The target was the phosphocarrier protein HPr from Pirellulales: MSSPAAQRVVVISDKDPLGLHIRPAEQFVRLAMKFPCEIEVVRESVRADGKSIMHMLTLGAEPGAQLRLEARGEEAEQALDALARFIENGFVLDQTEGQPPADAGGG

The starting binder was a nanobody: QVQLVESGGGLVRTGGSLRLSCAASGSISNFLVFKWYRQAPGLQREWIATIISRGLPHYASSVEGRFTGSRENEETVYLYLNNLEPEDTAVYYCEVFDLDSLEDYWGQGTQVTVSS

Predicted starting complex, target first:
Amino acid sequence: MSSPAAQRVVVISDKDPLGLHIRPAEQFVRLAMKFPCEIEVVRESVRADGKSIMHMLTLGAEPGAQLRLEARGEEAEQALDALARFIENGFVLDQTEGQPPADAGGG
Amino acid sequence: QVQLVESGGGLVRTGGSLRLSCAASGSISNFLVFKWYRQAPGLQREWIATIISRGLPHYASSVEGRFTGSRENEETVYLYLNNLEPEDTAVYYCEVFDLDSLEDYWGQGTQVTVSS
């Protein structure tokens, strides 16, 4: 039985001037740990375990850096949706200012 | 401290519907991942739904197609329970992970009872 696989390319927002530094890296890892799938983050030639704070800190990802998020296993798509949004929104998951209502439409 | 309050439980007949809510109170929070669990008497707590802001929800197979999760805002999540059956009888709990505090919070639960 094959495991679901997903990937997403994201760019680190310039809203956080330090990029994927200690705080956002910790938030990323803790968020990733809420999902059962394997998660890896790739910057250029460096691969990091998305559930390891030490690996994530070694990426040295600055604002504007392009990352590839890879997930394999249960909830892979959901995990990448959450993580990509976290990164692209400058390490903020829910933004209510100037946005449409939070739910995803008709229901 | 963040507190979660589930509500909307009650007594309903087989085939009926309920809407559960989970509301967070406290400081401004960065909630992304809400999960619903249930626990029937004498059984272990069972995961039933994961709801992500603007993401695709994910459900346990036992409730898929009958239960629908949605998010109203940063602090409130709903779970619509449709076509209820007696085996859905349980205390329903929500859990939220707060990205700012890096803590998991649990509610006290809301009772759902489905009569035949």
């Amino acid at each position: 039985m094959s495991s679901p696989a997903a990937q997403r390319v994201v760019v680190i927002s310039d809203k956080d001037p330090l990029g994927l530094h200690i705080r956002p890296a910790e938030q990323f890892v803790r968020l990733a740990m809420k999902f059962p799938c394997e998660i890896e983050v790739v910057r250029e030639s460096v691969r990091a375990d998305g559930k390891s704070i030490m690996h994530m800190l070694t990426l040295g990802a600055e604002p504007g850096a392009q990352l590839r998020l890879e997930a394999r296993g249960e909830e892979a798509e959901q995990a990448l949706d959450a993580l990509a949004r976290f990164i692209e929104n400058g390490f903020v998951l829910d933004q209510t200012e100037g946005q449409p209502p939070a739910d995803a439409g008709g229901g | 401290q963040v507190q979660l309050v589930e509500s909307g439980g009650g007594l309903v007949r087989t085939g009926g519907s309920l809407r559960l809510s989970c509301a967070a109170s406290g400081s401004i929070s960065n909630f992304l991942v809400f999960k619903w669990y249930r626990q029937a008497p004498g059984l272990q707590r069972e995961w039933i739904a994961t709801i992500i802001s603007r993401g695709l929800p994910h459900y346990a197979s036992s409730v898929e197609g009958r239960f629908t999760g949605s998010r109203e805002n940063e602090e409130t999540v709903y779970l619509y329970l449709n076509n209820l059956e007696p085996e859905d009888t349980a205390v329903y709990y929500c859990e939220v992970f707060d990205l700012d505090s890096l803590e998991d919070y649990w509610g006290q639960g809301t009772q759902v009872t489905v009569s035949s």

The site comprised a helical stretch of the target from Arg23 to Lys34, a second from Glu77 to Phe86, and loop residues including Phe35, Glu75 and Phe91 to Asp94. Numbering runs sequentially along each chain, without an antibody scheme. All structures and binding effects described here were predicted, not measured. Each trial was compared with its parent, the best design up to that point.

The first trial put histidine in place of the binder's Asp104, a CDR3 residue that formed a salt bridge with target Lys34. Computed binding went down sharply, and the variant could not be placed reliably on the target. Histidine is mostly neutral, so loss of the charge pair was a likely cause.

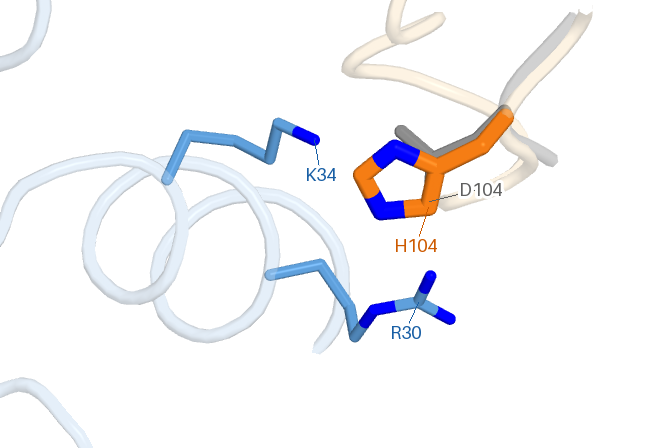
Histidine in place of Asp104, overlaid on the parent's pose near target Arg30 and Lys34, with the old side chain gray, the new one orange and target residues blue. Each close-up shows one of several predicted models, with close polar atoms joined by dashes; a bond that most other predictions lack is treated as absent in the text.

The second trial placed aspartate at the binder's Arg54 in CDR2, which lay against target Arg85 despite their shared positive charge. The variant was a far poorer predicted binder, with no dependable pose. Charge reversal should have relieved repulsion, so electrostatics did not explain the result; the long side chain's packing may have mattered more.

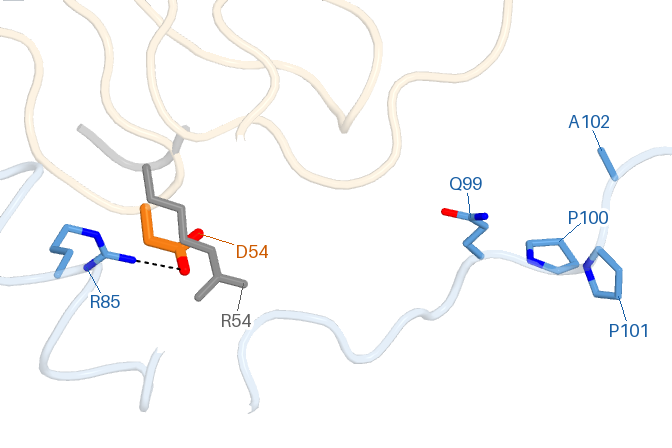
Aspartate in place of Arg54, with target Arg85 and Gln99 to Ala102.

Next came isoleucine in place of the binder's Asn30, which grazed the target's Phe91 to Asp94 loop, and leucine in place of Asp104, the partner of target Lys34. The pair was predicted to impair binding severely and left the docking uncertain. The salt bridge was again forfeited, although isoleucine may have contributed.

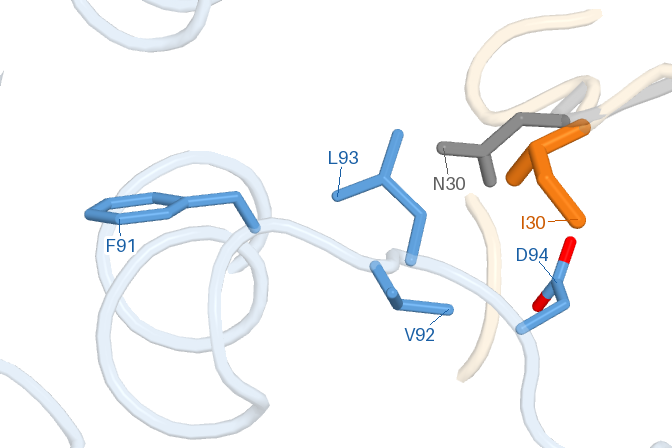
Isoleucine in place of Asn30, overlaid on the parent's pose beside target Phe91 to Asp94.

The fourth trial tested valine in place of the binder's Pro57, which only brushed target Gln78. The modelled interaction became much weaker, and no reliable complex emerged. So slight a contact could not explain this, but proline restricts the backbone and may have held CDR2 in shape.

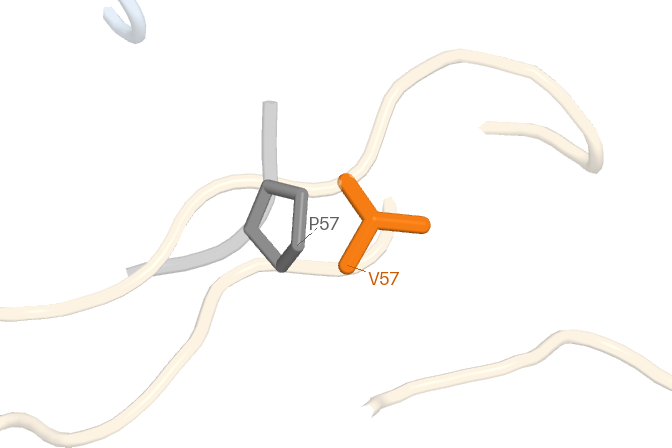
Valine in place of Pro57, with no target residue near enough to be drawn.

The fifth trial put phenylalanine in place of the binder's Leu32, asparagine in place of Ser53 and tyrosine in place of Asp104. Leu32 had rested on target Leu93, Ser53 had hydrogen-bonded to Arg85 and Asp94, and Asp104 had paired with Lys34. Computed binding fell steeply, with the pose unresolved. The effects were inseparable, though removing Asp104 had already been costly alone.

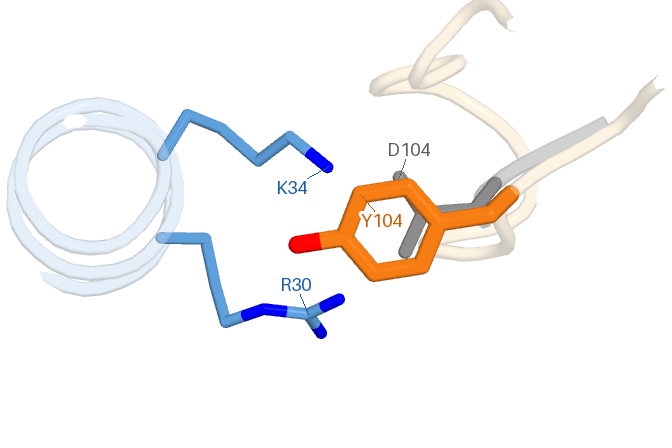
Tyrosine in place of Asp104, overlaid on the parent's pose near target Arg30 and Lys34.

Leucine was then tried in place of the binder's Phe97, whose ring lay against target Arg30 and Lys34. This was predicted to impair binding greatly, and the binder found no clear placement. A flat ring probably covered the hydrocarbon stems of those basic residues better than a smaller, branched side chain could.

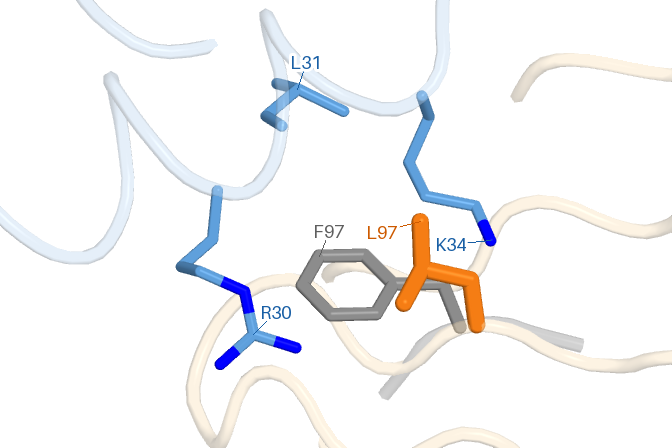
Leucine in place of Phe97, overlaid on the parent's pose with target Arg30, Leu31 and Lys34.

The seventh trial combined tyrosine in place of the binder's Leu32, glutamate in place of Phe97 and tyrosine in place of Asp100. The old residues had met target Leu93, the Arg30 and Lys34 pair, and Arg23, respectively, the last through a backbone hydrogen bond. The result was a much poorer predicted binder of uncertain orientation. Losing the Phe97 ring was one plausible cause among the three changes.

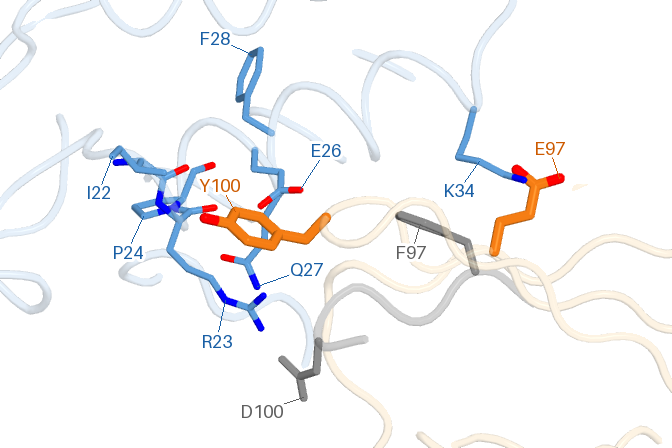
Tyrosine in place of Asp100 and glutamate in place of Phe97, overlaid on the parent's pose near target Arg23, Gln27 and Lys34.

The eighth trial put isoleucine in place of the binder's Thr50, aspartate in place of Pro57 and valine in place of Leu99. The first two skimmed target Glu75 and Gln78, respectively, while Leu99 nestled against Gln27, Phe86 and Leu93. The modelled interaction weakened greatly and yielded no trustworthy pose. Valine may have been too short for that patch, but the proline was also gone.

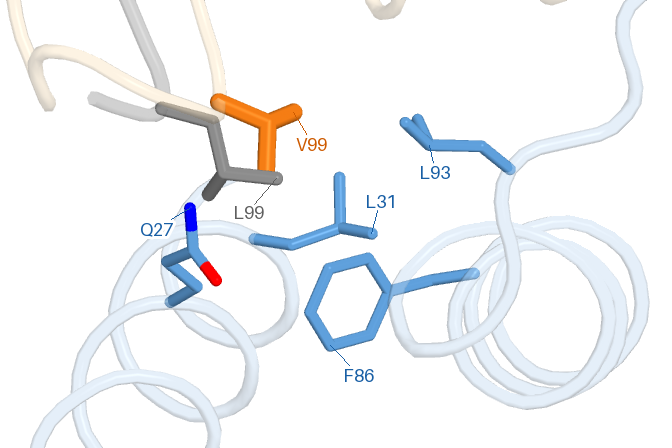
Valine in place of Leu99, with target Gln27, Leu31, Phe86 and Leu93.

In the ninth trial, asparagine took the place of the binder's Ser53, aspartate of Gly55 and tyrosine of Phe97. Ser53 had bonded to target Arg85 and Asp94, Gly55 had just reached Asp81, and Phe97 had covered Arg30 and Lys34. Computed binding dropped heavily, without a settled pose. An acid beside target Asp81 might have been repelled, though no mutation could be singled out.

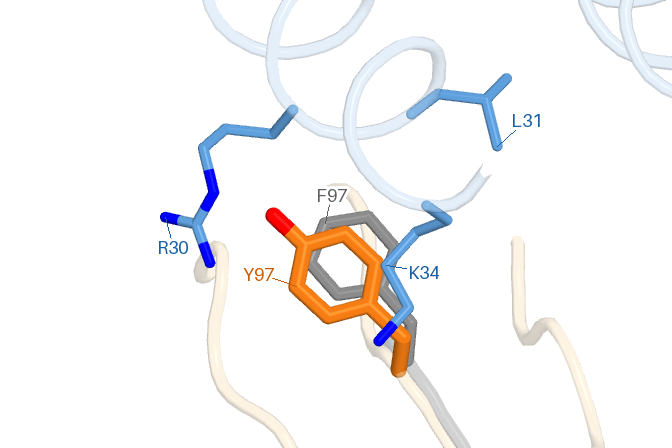
Tyrosine in place of Phe97, overlaid on the parent's pose with target Arg30, Leu31 and Lys34.

The tenth trial paired the same tyrosine at Phe97 with aspartate in place of the binder's Glu95, which formed a salt bridge to target Lys34. This too was a far poorer predicted binder with no reliable placement. The added hydroxyl may have fitted badly, or the shorter acid may have lost touch with the lysine.

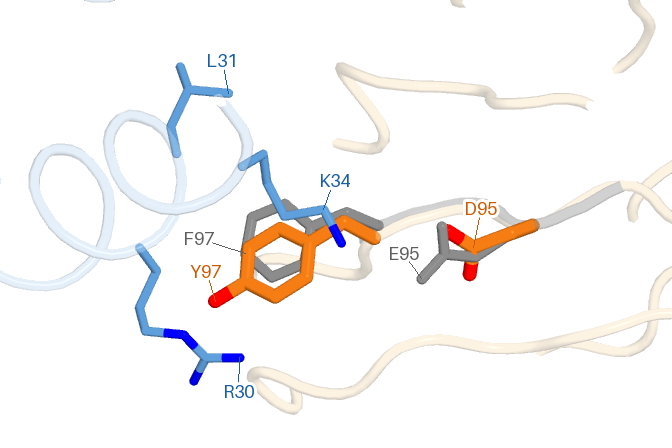
Tyrosine in place of Phe97 and aspartate in place of Glu95, overlaid on the parent's pose near target Arg30, Leu31 and Lys34.

The eleventh trial put leucine in place of the binder's Phe31, which grazed target Asp94, and tyrosine in place of His58, which lay on Glu75 and Gln78. Computed binding went up, and this design became the parent. Tyr58 rested on target Glu77 and Gln78 and hydrogen-bonded to Asp81, while the binder's Leu31 made no lasting contact. Binder Thr50 gained a hydrogen bond to Gln78, and Arg54 no longer crowded target Arg85. Tyrosine's longer reach and hydroxyl offered a likely explanation, although neither mutation was tested alone.

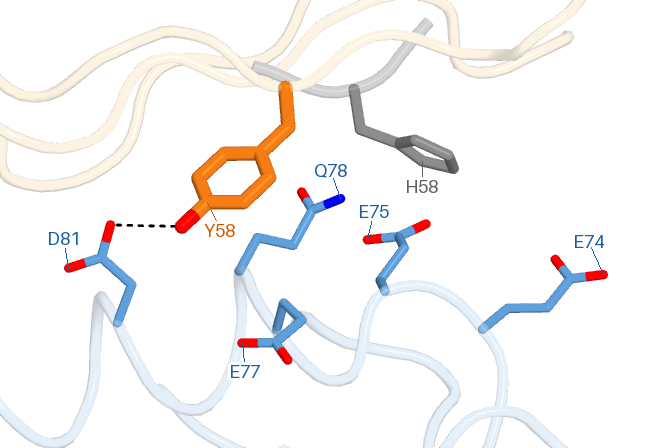
Tyrosine in place of His58, with target Glu75, Glu77, Gln78 and Asp81.

The twelfth trial introduced tryptophan in place of the binder's Glu95, the salt-bridge partner of target Lys34. It was predicted to improve binding and was carried forward. The indole lay against Lys34, suggesting that a broad ring over the lysine was worth more than an exposed charge pair at this position.

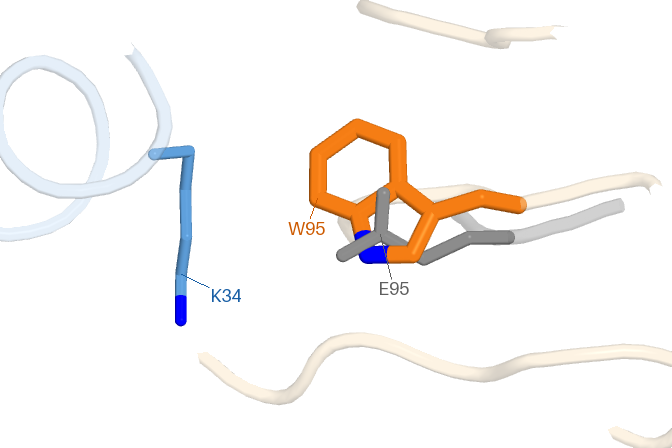
Tryptophan in place of Glu95, beside target Lys34.

Three CDR1 mutations followed: serine in place of the binder's Ile28, serine in place of Asn30 and leucine in place of Val33. Ile28 had no persistent contact, Asn30 now grazed target Gln95, and Val33 lightly met target Leu31, Phe35 and Ala82. The modelled interaction grew stronger, making this the new parent. Ser28 stayed clear of the target, but Ser30 sat against Val92 and formed backbone-to-backbone hydrogen bonds with Leu93 and Asp94. Leu33 pressed on target Phe35, the binder's Leu31 reached Val92, and Ser53 gained contact with Arg85. Closer loop pairing and fuller hydrophobic contact may both have helped.

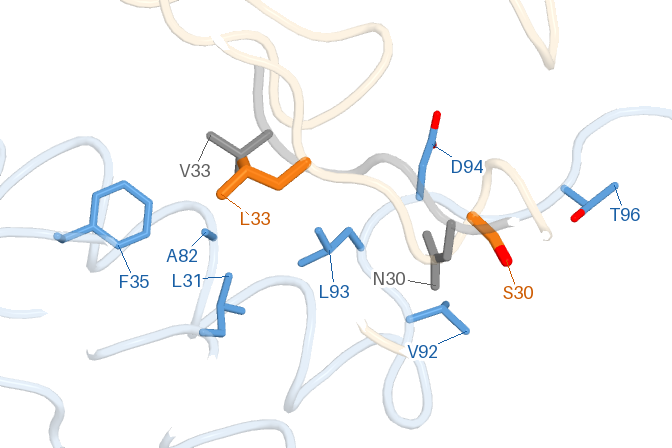
Serine in place of Asn30 and leucine in place of Val33, with target Phe35 and Val92 to Asp94.

The fourteenth trial put arginine in place of the binder's Ile52 and threonine in place of both Ser53 and Arg54. Ile52 had lain on target Gln78, Asp81 and Ala82, Ser53 had bonded to Arg85, and Arg54 had skimmed Asp94 and Glu97. Computed binding went far down, and the pose became doubtful. A long, charged residue may have suited the snug site at Ala82 poorly, though the other changes could have contributed.

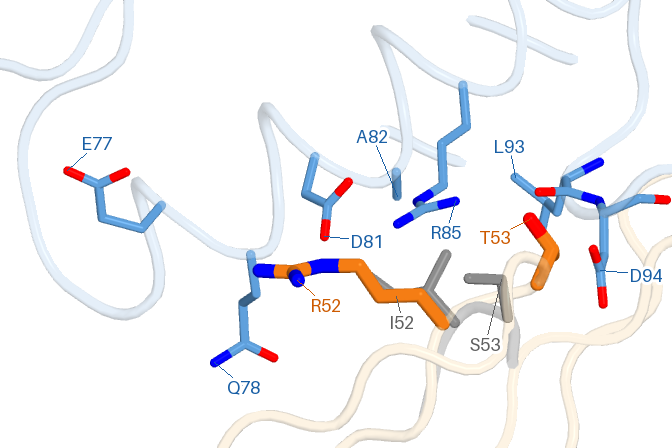
Arginine in place of Ile52 and threonine in place of Ser53, overlaid on the parent's pose near target Gln78, Asp81, Ala82 and Arg85.

The fifteenth trial placed asparagine at the binder's Leu33, leucine at Phe97 and isoleucine at Leu102. Leu33 had touched target Phe35, Phe97 had covered Arg30, Leu31 and Lys34, and Leu102 had lain along Glu26, Gln27 and Arg30. These mutations were predicted to impair binding severely, and no credible pose remained. Leucine at position 97 had been damaging alone and might have sufficed here.

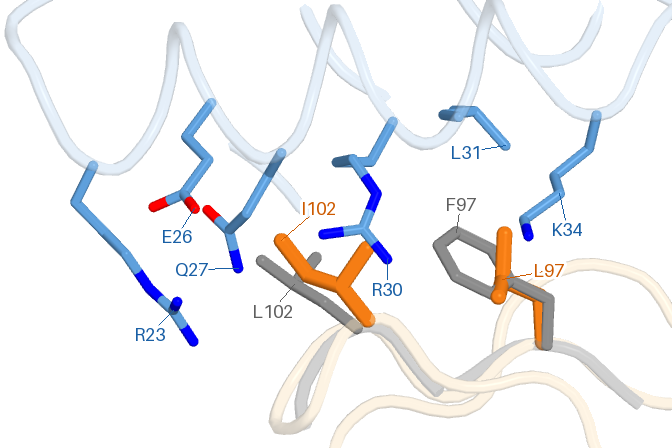
Isoleucine in place of Leu102 and leucine in place of Phe97, overlaid on the parent's pose near target Glu26, Gln27, Arg30 and Lys34.

The sixteenth trial put arginine in place of the binder's Ile52 and lysine in place of Tyr58, both of which rested on the target helix around Gln78 and Asp81. The modelled interaction became far weaker, with no secure placement. Although this surface was acidic, positive charge apparently could not replace close packing and the tyrosine's hydrogen bond.

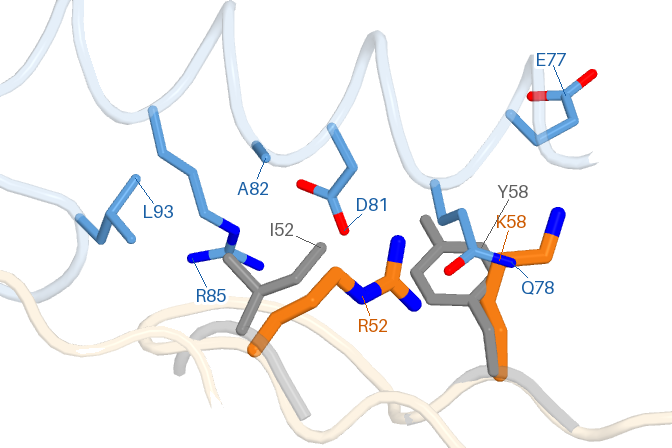
Arginine in place of Ile52 and lysine in place of Tyr58, overlaid on the parent's pose near target Glu77, Gln78, Asp81 and Ala82.

Next, tyrosine took the place of the binder's Lys35, and serine that of Arg54, which skimmed target Asp94 and Glu97. Lys35 had bonded to the backbone of target Lys34, touched Phe35 and formed a salt bridge with Glu75. The variant was a much poorer predicted binder and could not be docked reliably. Tyrosine could not supply that charge pair, but replacing Arg54 had also been costly before.

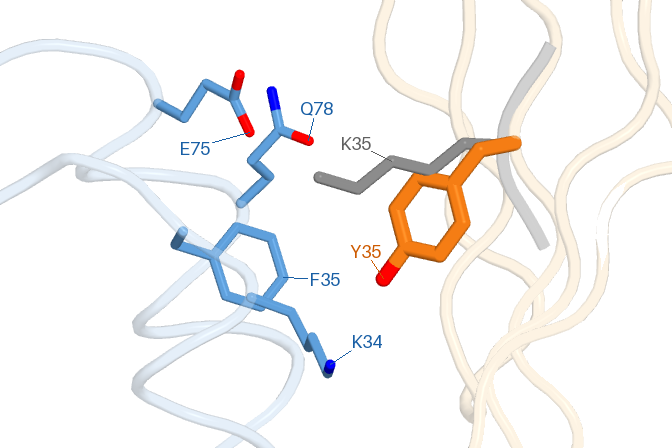
Tyrosine in place of Lys35, overlaid on the parent's pose with target Lys34, Phe35, Glu75 and Gln78.

The eighteenth trial put glycine in place of the binder's Ser30, which paired with the target's Val92 to Asp94 backbone, and phenylalanine in place of Leu32, now only brushing Leu93. Computed binding went down. Phe32 reached target Leu31, Ala82 and Phe86, but Gly30 made no stable contact, and the binder's Leu31 and Ser53 lost Val92 and Arg85, respectively. Glycine's flexibility or the ring's bulk may have displaced CDR1, costing more than the new packing returned.

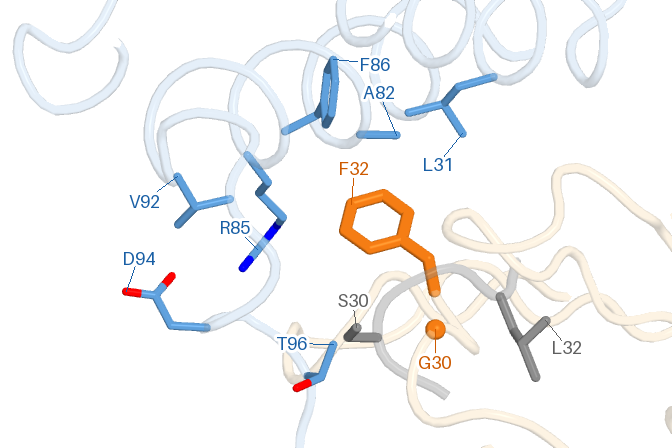
Phenylalanine in place of Leu32 and glycine in place of Ser30, with target Leu31, Ala82, Phe86, Val92 and Asp94.

The nineteenth trial tested threonine in place of the binder's Ser53, which hydrogen-bonded to target Arg85 and touched Asp94. Computed binding was essentially unchanged, and the parent was kept. Thr53 touched both residues without the hydrogen bond, while binder Ser30 lost its packing on Val92. That hydrogen bond therefore seemed dispensable.

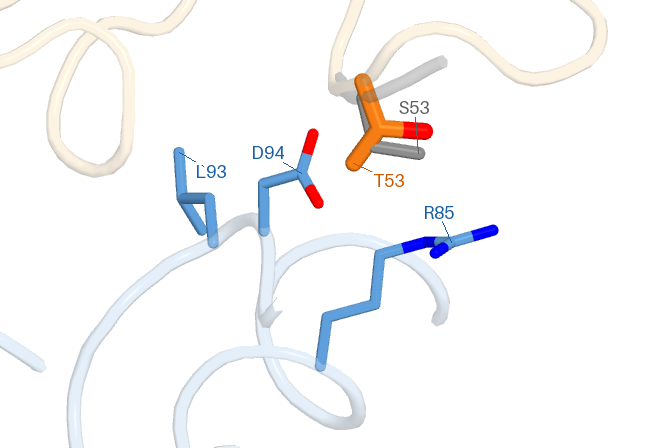
Threonine in place of Ser53, with target Arg85, Leu93 and Asp94.

The best design came from the thirteenth trial and carried Ser28, Ser30, Leu31, Leu33, Tyr58 and Trp95. It was a far better predicted binder than the start, with a confidently modelled interface.

Its sequence was: QVQLVESGGGLVRTGGSLRLSCAASGSSSSLLLFKWYRQAPGLQREWIATIISRGLPYYASSVEGRFTGSRENEETVYLYLNNLEPEDTAVYYCWVFDLDSLEDYWGQGTQVTVSS

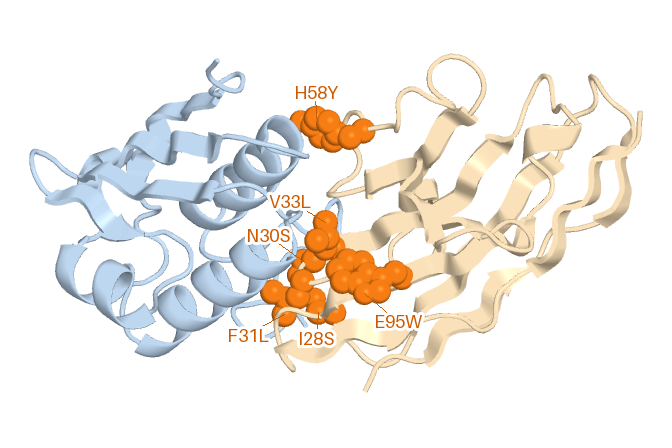
The final complex, with the target pale blue, the binder pale orange and side chains that differ from the start as orange spheres.

Overall, the predictions favored aromatic cover for the target's Arg30 to Lys34 surface, supplied by the binder's Phe97 and Trp95. Binder Leu99 and Leu102 extended the packing along that helix, and Asp100 paired with target Arg23. Against the other helix, the preferred designs had a compact hydrophobic residue at binder position 52, tyrosine at 58 reaching target Asp81, and serine or threonine at 53. In CDR1 they had serine at 30 for backbone pairing with the target loop, leucines at 31 and 33 against target Val92 and Phe35, and lysine at 35 opposite Glu75. Several of these preferences rested only on combined mutations.

Single mutations argued against leucine at binder position 97, histidine at 104, aspartate at 54 and valine at 57, even though the original residues at the last three were not prominent in the final interface. The predictions also discouraged trading packed side chains for charged ones merely to complement the target's charge, or adding bulk to CDR1 at the expense of its backbone pairing.